The target is an RNA polymerase sigma-70 region 2 domain-containing protein from Exiguobacterium.

Target sequence: MRTDTELFKQIELKNKQALEALYDRYEKSLYLFLTRMLNDENRVQLTLRQIFQDVWTSPNQYPSIHGYLIKAVKQVRSQREPIH

Starting antibody Fv, with VH and VL each numbered sequentially: VH: QVQLVQSGAEVKKPGSSVKVSCKASGYNFLLYIISWVRQAPGQGLEYLGIINLLIDDINYNEKFKGRVTITADKSTSTAYMELSSLRSEDTAVYYCAREPGFFRRLRKVQDVWGQGTMVTVSS VL: DVVMTQSPLSLPVTLGQPASISCRSSQSVVDDDGNNSLYWFQQRPGQSPRRLIYKASNRVSGVPDRFSGSGSGTDFTLKISRVEAEDVGVYYCMQSFTNSYTFGQGTKLEIK

The two are predicted to dock like this:
Amino acid sequence: MRTDTELFKQIELKNKQALEALYDRYEKSLYLFLTRMLNDENRVQLTLRQIFQDVWTSPNQYPSIHGYLIKAVKQVRSQREPIH
Amino acid sequence: QVQLVQSGAEVKKPGSSVKVSCKASGYNFLLYIISWVRQAPGQGLEYLGIINLLIDDINYNEKFKGRVTITADKSTSTAYMELSSLRSEDTAVYYCAREPGFFRRLRKVQDVWGQGTMVTVSS
Amino acid sequence: DVVMTQSPLSLPVTLGQPASISCRSSQSVVDDDGNNSLYWFQQRPGQSPRRLIYKASNRVSGVPDRFSGSGSGTDFTLKISRVEAEDVGVYYCMQSFTNSYTFGQGTKLEIK
Repeated sequence: MRTDTELFKQIELKNKQALEALYDRYEKSLYLFLTRMLNDENRVQLTLRQIFQDVWTSPNQYPSIHGYLIKAVKQVRSQREPIH
Repeated sequence: QVQLVQSGAEVKKPGSSVKVSCKASGYNFLLYIISWVRQAPGQGLEYLGIINLLIDDINYNEKFKGRVTITADKSTSTAYMELSSLRSEDTAVYYCAREPGFFRRLRKVQDVWGQGTMVTVSS
Repeated sequence: DVVMTQSPLSLPVTLGQPASISCRSSQSVVDDDGNNSLYWFQQRPGQSPRRLIYKASNRVSGVPDRFSGSGSGTDFTLKISRVEAEDVGVYYCMQSFTNSYTFGQGTKLEIK
């Protein structure tokens, strides 16, 4: 099984299977965490999408998935409800 | 209800183009992959390409590269496949399908196909 | 291109009996994590195709337990433990390991 470091290197080379492997590794834990934090299924799904889009486009921005999670949560929370 | 509804049948002349639409409803369009597959009369399945809406990436079957253009309109949740320089061999039923994608652990894996669009190329 | 070869191409089966369809790829479709980029599809007469199995052995939601997939690398099998009348149709394997996905020729399952 490849390490996270190996997966990030392969994602840098645009290997889609590496992105899928990283996603499979972290989806459940990220989902559970985001559900408790956001309590809104739509926002959870959009935040998960943003995390993996950021990994795909900027795989060198953070050393681990944790940095991408924090960035995405900040972005979702700064986007206040559109009904305001 | 998760649905993919395709545009109606078309009759085209050789050398022209056809654009088939695939309107998605009942799910979050941006979280999935839409694939395009065709089937000539009495023949097997042939892959044309995909659009991965999660990462905004498009991949084509090399056989059709240069003739196939796959796009999406995110505001209407509609995917499109355009095939140019049509030949009689392009006569087929064209399908769009939603692939399970990356988010298969968030919900049950479901297979969803459009109803098919018959494209007939004849002089 | 990865060539997918199915066997048999025609499969007459008695109701209630098992059926087995083989699919062989011209190169390995297993990734570095051991995942097989191999799918099985069913097309009933007059209908759109549907996906039965993803990653060689995982059933898509709503697919009955009598369908199972196995194999790794280049050799894959779809099994139906007890064939029912509704299982009539053509079965395809497909590889998605390369960006140019390819299907097998199809196996026509018929009730004899």

Every structure and binding outcome here is a computed prediction, and none has been measured.

The first mutant, VH Leu54Tyr, is predicted to bind the target far more strongly, and it becomes the parent for further mutations. In CDR-H2, leucine rests against target Arg49 and makes a backbone hydrogen bond to target Gln53. Tyrosine keeps the packing, but its backbone bonds to Arg49 instead. The pose also shifts, and VH Arg107 gains salt bridges to target Glu20 and Asp24. A more polar residue may suit the spot beside Arg49, though the benefit could lie in the wider rearrangement.

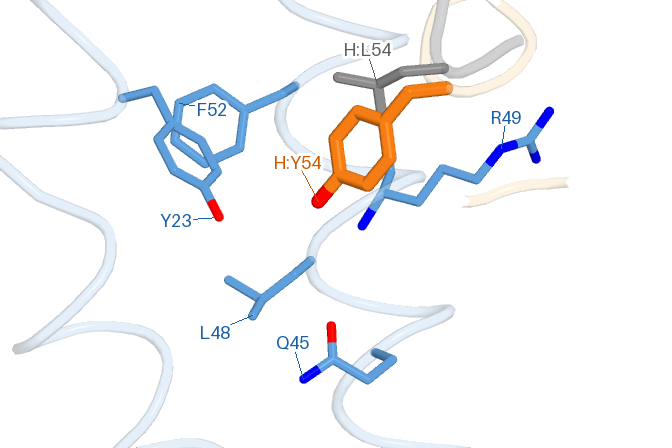
VH Leu54Tyr, with the old side chain in gray, the new one in orange, and target Tyr23, Gln45, Leu48, Arg49 and Phe52 in blue. Throughout, dashed lines are the polar contacts of just the one model drawn; some don't hold up in repeat predictions, and the text doesn't count them.

As for VH Leu30Thr, the binder ends up with worse predicted binding, so the parent stays. This CDR-H1 leucine lies against target Arg49, whereas threonine trades that packing for a backbone hydrogen bond to target Gln53. The pose moves, shedding contacts with target Trp56, Arg2 and Gln17. Threonine is probably too short to cover the arginine's hydrocarbon stem.

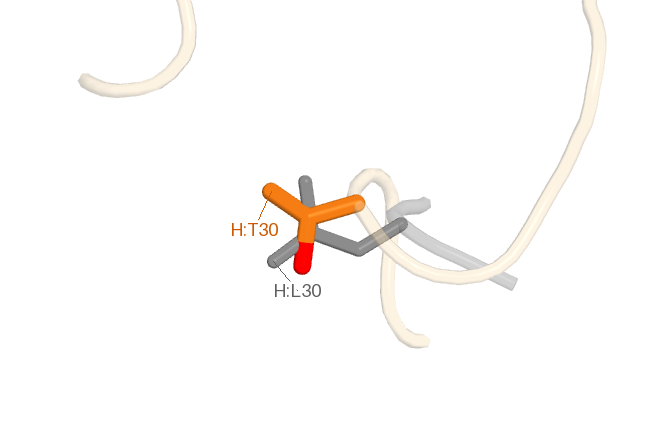
VH Leu30Thr, with the old binder laid onto the new pose.

Carrying VH Asp57Leu, the binder is about level with the parent in modelled binding, and the mutation is dropped. The CDR-H2 aspartate forms a salt bridge with target Lys16 and leans on target Trp56, while leucine only grazes Trp56. New packing between VH Leu31 and target Gln45 may compensate, or the salt bridge may be worth little.

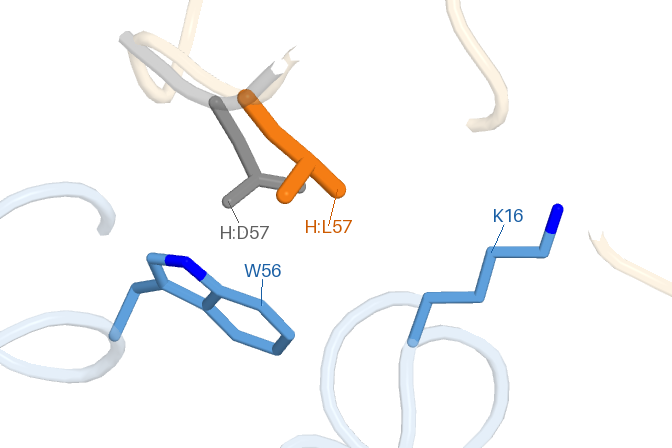
VH Asp57Leu beside target Lys16 and Trp56.

Under VH Ile50Trp, predicted binding is worse, and isoleucine stays. It has no lasting target contact from its place in CDR-H2, while tryptophan reaches target Lys16. However, VL Asp31 and VL Phe97 lose contacts with target Gln17, suggesting that the bulky ring disturbs the neighboring light chain's fit.

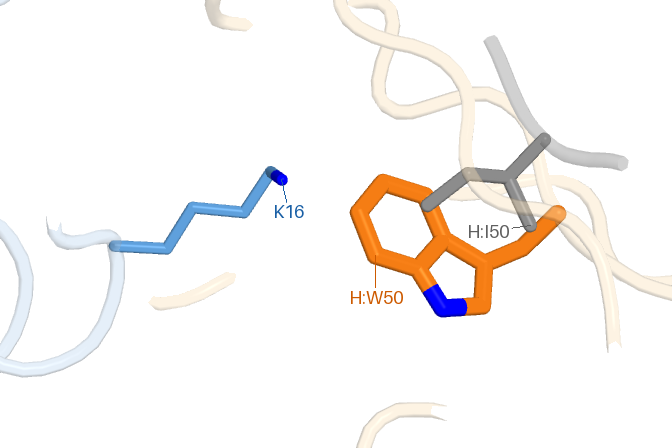
VH Ile50Trp beside target Lys16.

The VL Val60Asp mutant is expected to bind much as the parent does, and is set aside. Neither residue at this CDR-L2 position holds a contact with the target, which likely explains why the added charge matters so little.

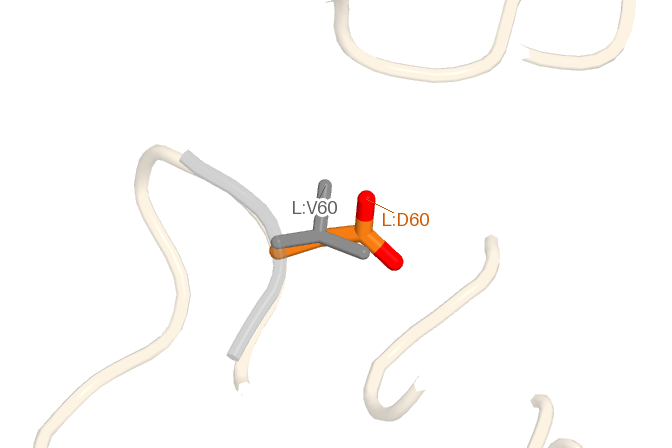
VL Val60Asp, with no target residue near enough to draw.

With VH Arg107Asn, the binder ends up binding about as well as before in the prediction, so arginine remains. Asparagine gives up this CDR-H3 residue's salt bridges to target Glu20 and Asp24. Meanwhile VH Arg104 picks up a salt bridge to Asp24, so a nearby positive charge may be covering the loss.

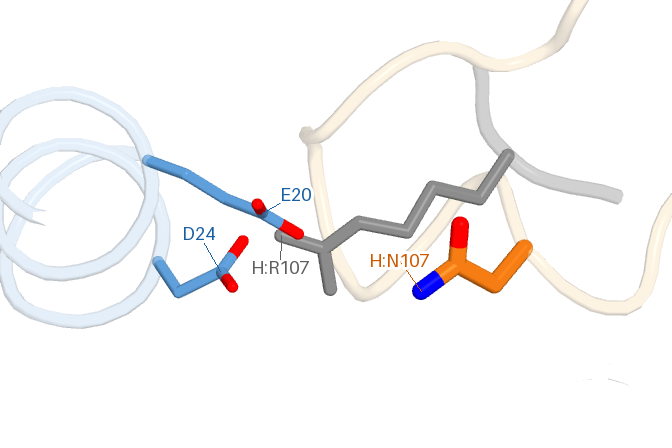
VH Arg107Asn beside target Glu20 and Asp24.

Carrying VH Ile55Leu + VH Arg107Asn, the binder is essentially unchanged in computed binding, and neither mutation is kept. In CDR-H2, leucine sits against target Leu19 and Trp56 just as isoleucine does, as one might expect of similarly sized hydrophobic residues. Asparagine again lets go of target Glu20 and Asp24 at no evident cost.

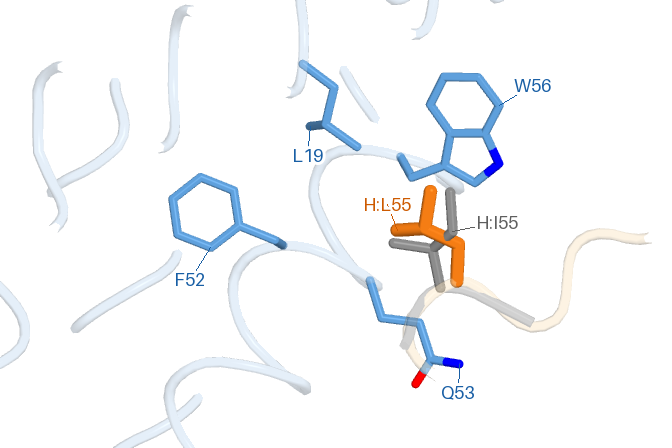
VH Ile55Leu among target Leu19, Phe52, Gln53 and Trp56.

Under VL Asn35Lys, predicted binding is better, and this mutant becomes the parent. The CDR-L1 asparagine makes no consistent contact, but the longer, positive lysine forms a salt bridge with target Asp24. Matching this acidic patch appears to outweigh the loss of packing between VH Asp57 and target Trp56.

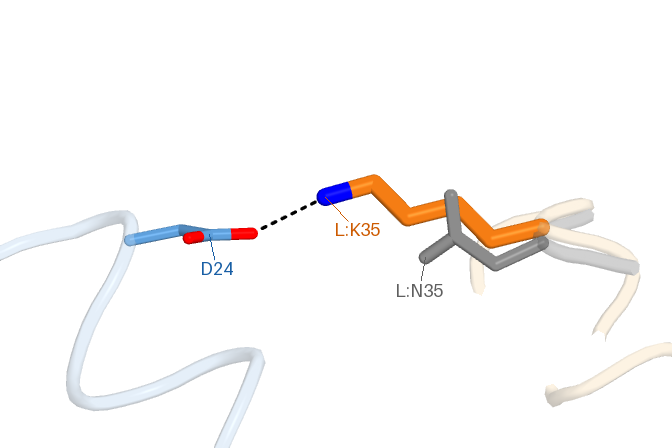
VL Asn35Lys beside target Asp24.

All told, the VH Leu30Val + VL Ser100Asp mutant is predicted to bind far more weakly, and is discarded. Valine loses the leucine's packing against target Arg49 and merely brushes target Gln53. VL position 100, in CDR-L3, has no stable target contact before or after, though nearby VL Phe97 stops packing against target Gln17. The loss at Arg49 echoes the threonine mutant, but the damage cannot be assigned to either mutation alone.

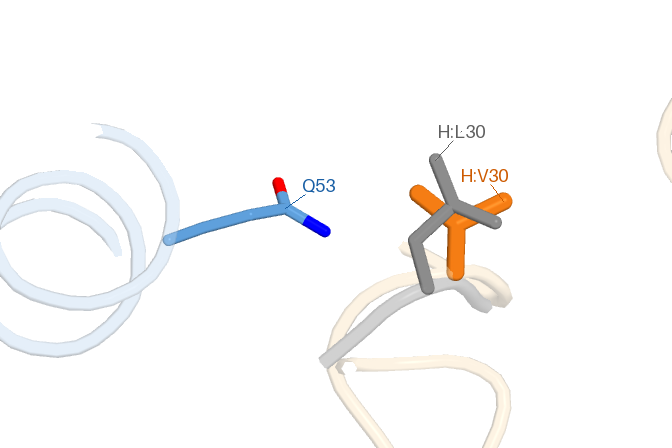
VH Leu30Val near target Gln53, with the old binder laid onto the new pose.

As for VH Arg104Met + VL Asp31Ser, the binder ends up with better modelled binding, and both mutations pass into the parent. The CDR-H3 arginine lies against target Asp24 and hydrogen bonds to its backbone. Methionine instead settles against target Tyr31 and Gln45, with a backbone hydrogen bond to target Tyr23. In CDR-L1, serine touches target Gln17 as aspartate did.

Elsewhere, VH Phe103 gains packing against target Arg49, while VH Tyr54 loses its hydrogen bonding to that residue. A flexible, nonpolar side chain finding an aromatic neighbor is a plausible source of the gain, but neither mutation is tested alone.

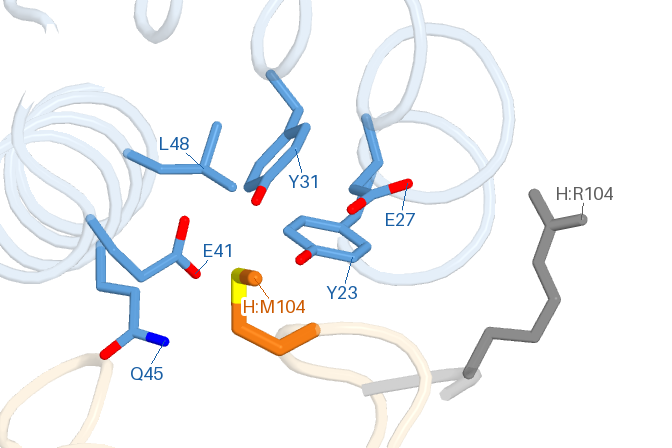
VH Arg104Met among target Tyr23, Glu27, Tyr31, Glu41, Gln45 and Leu48, with the old binder laid onto the new pose.

Carrying VH Phe102Tyr + VH Phe103Gly, the binder falls behind the parent in predicted binding, so both CDR-H3 phenylalanines stay. Tyrosine keeps the contacts with target Leu19 and Tyr23 but not Glu20. Glycine removes a ring that nestles against target Tyr23, Leu48 and Arg49, leaving only glancing contacts, and VH Met104 slips away from target Tyr31. The missing ring is the likelier cause, although the paired change leaves that open.

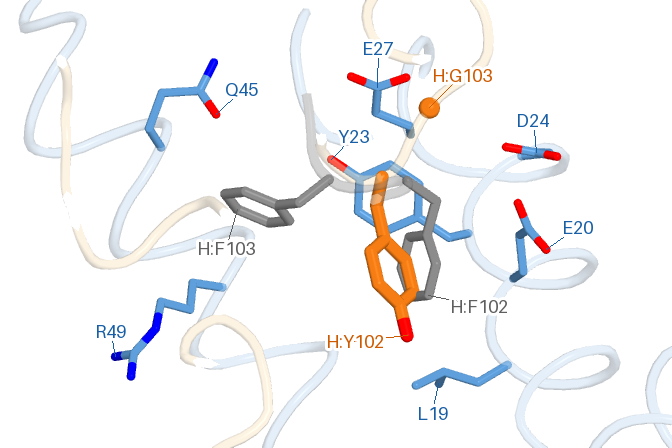
VH Phe102Tyr + VH Phe103Gly among target Leu19, Glu20, Tyr23, Asp24, Glu27, Gln45 and Arg49.

Under VH Val109Glu, computed binding is worse, and valine is retained. Neither side chain engages the target steadily, so the effect seems indirect. In the same CDR-H3 loop, VH Phe102 loses target Tyr23 and VH Phe103 loses target Leu48. Valine may help hold the loop in a shape that presents those rings.

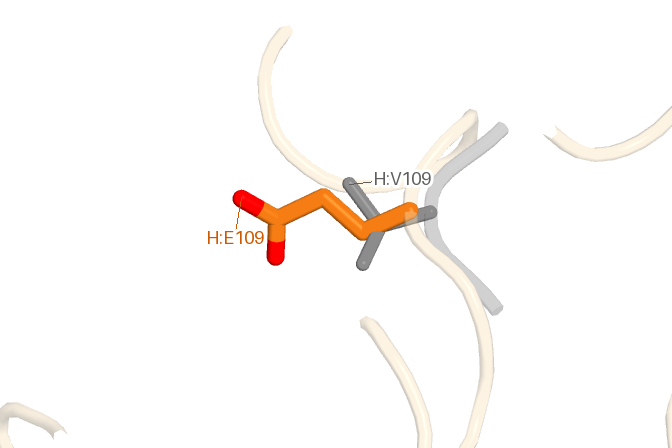
VH Val109Glu, with no target residue near enough to draw.

The VH Tyr54Asp mutant is predicted to bind about as strongly as the parent, which keeps its tyrosine. Aspartate exchanges packing against target Arg49 for a backbone hydrogen bond to it, and both touches and hydrogen bonds to target Tyr23. VH Met104 loses contacts with target Tyr23 and Tyr31, so gains and losses may cancel. In this background, an aromatic ring is apparently not essential at VH position 54.

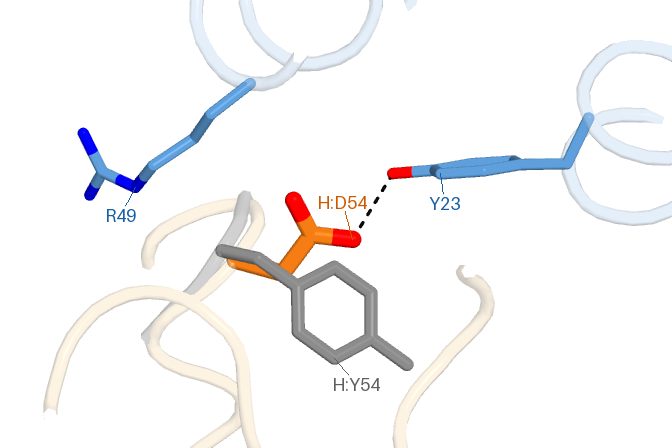
VH Tyr54Asp beside target Tyr23 and Arg49.

With VH Arg105Glu, the binder ends up binding worse in the model, and the parent stands. This CDR-H3 arginine forms a salt bridge with target Glu27 and a hydrogen bond to the backbone of target Asp24. Glutamate keeps neither, and is probably repelled by those acidic residues. VH Phe102 and VH Phe103 also lose some of their packing.

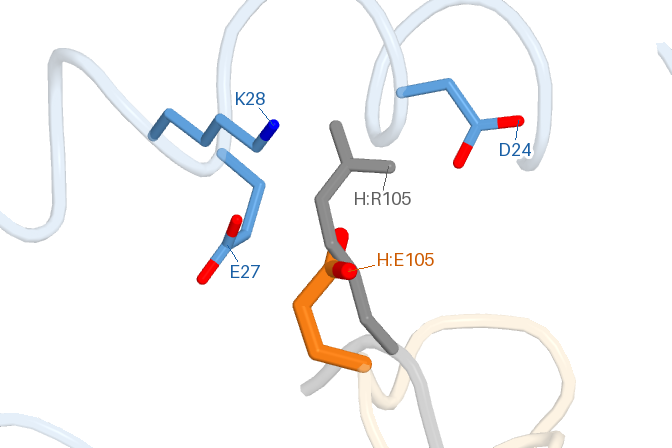
VH Arg105Glu near target Asp24, Glu27 and Lys28.

Carrying VH Ile55Phe, the binder is severely impaired in predicted binding relative to the parent, and isoleucine stays. Phenylalanine retains target Leu19 and Trp56 and adds target Phe52 and Gln53. Yet VH Asp56 loses its hydrogen bond to Gln53, VH Asp57 leaves Trp56, and VH Phe103 leaves target Leu48. Since leucine is tolerated here, the ring is probably too large, making its own contacts at its neighbors' expense.

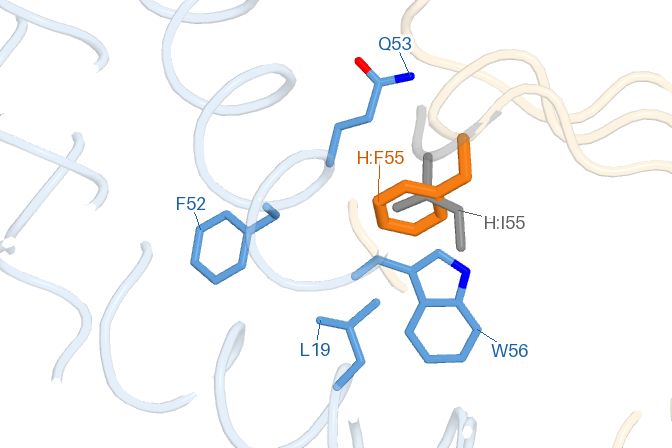
VH Ile55Phe among target Leu19, Phe52, Gln53 and Trp56.

The best design overall carries VH Leu54Tyr + VH Arg104Met + VL Asp31Ser + VL Asn35Lys. It is predicted to bind far better than the starting Fv, and its interface is modelled with confidence.

Final sequence: VH: QVQLVQSGAEVKKPGSSVKVSCKASGYNFLLYIISWVRQAPGQGLEYLGIINLYIDDINYNEKFKGRVTITADKSTSTAYMELSSLRSEDTAVYYCAREPGFFMRLRKVQDVWGQGTMVTVSS VL: DVVMTQSPLSLPVTLGQPASISCRSSQSVVSDDGKNSLYWFQQRPGQSPRRLIYKASNRVSGVPDRFSGSGSGTDFTLKISRVEAEDVGVYYCMQSFTNSYTFGQGTKLEIK

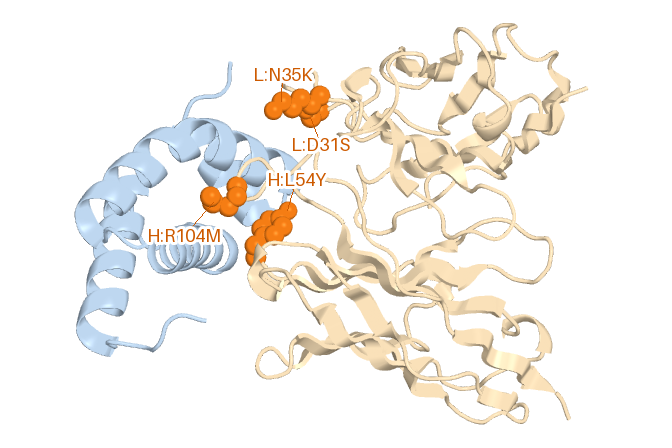
The whole final complex, with the target in pale blue, the binder in pale orange and the side chains that differ from the start as orange spheres.

Against this target, the predictions favor well-fitted hydrophobic packing from the heavy chain. VH Phe102 and VH Phe103 lay aromatic rings across target Leu19, Tyr23 and Leu48, and VH position 55 suits a medium aliphatic residue, isoleucine or leucine, against target Leu19 and Trp56. Beside target Arg49, leucine is preferred at VH position 30, while VH position 54 does well with tyrosine or, in the final background, aspartate. VH Met104, reaching target Tyr31 and Gln45, is favored together with VL Ser31 at target Gln17.

They also favor positive charge facing the acidic stretch of target Glu20, Asp24 and Glu27, particularly from VH Arg105 and VL Lys35. The salt bridges from VH Arg107 and VH Asp57 appear more dispensable. The changes to avoid are negative charge at VH positions 105 and 109, large aromatics at VH positions 50 and 55, shorter branched residues at VH position 30, and probably removal of the ring at VH position 103. An added contact seems to help only when the surrounding interface can accommodate it.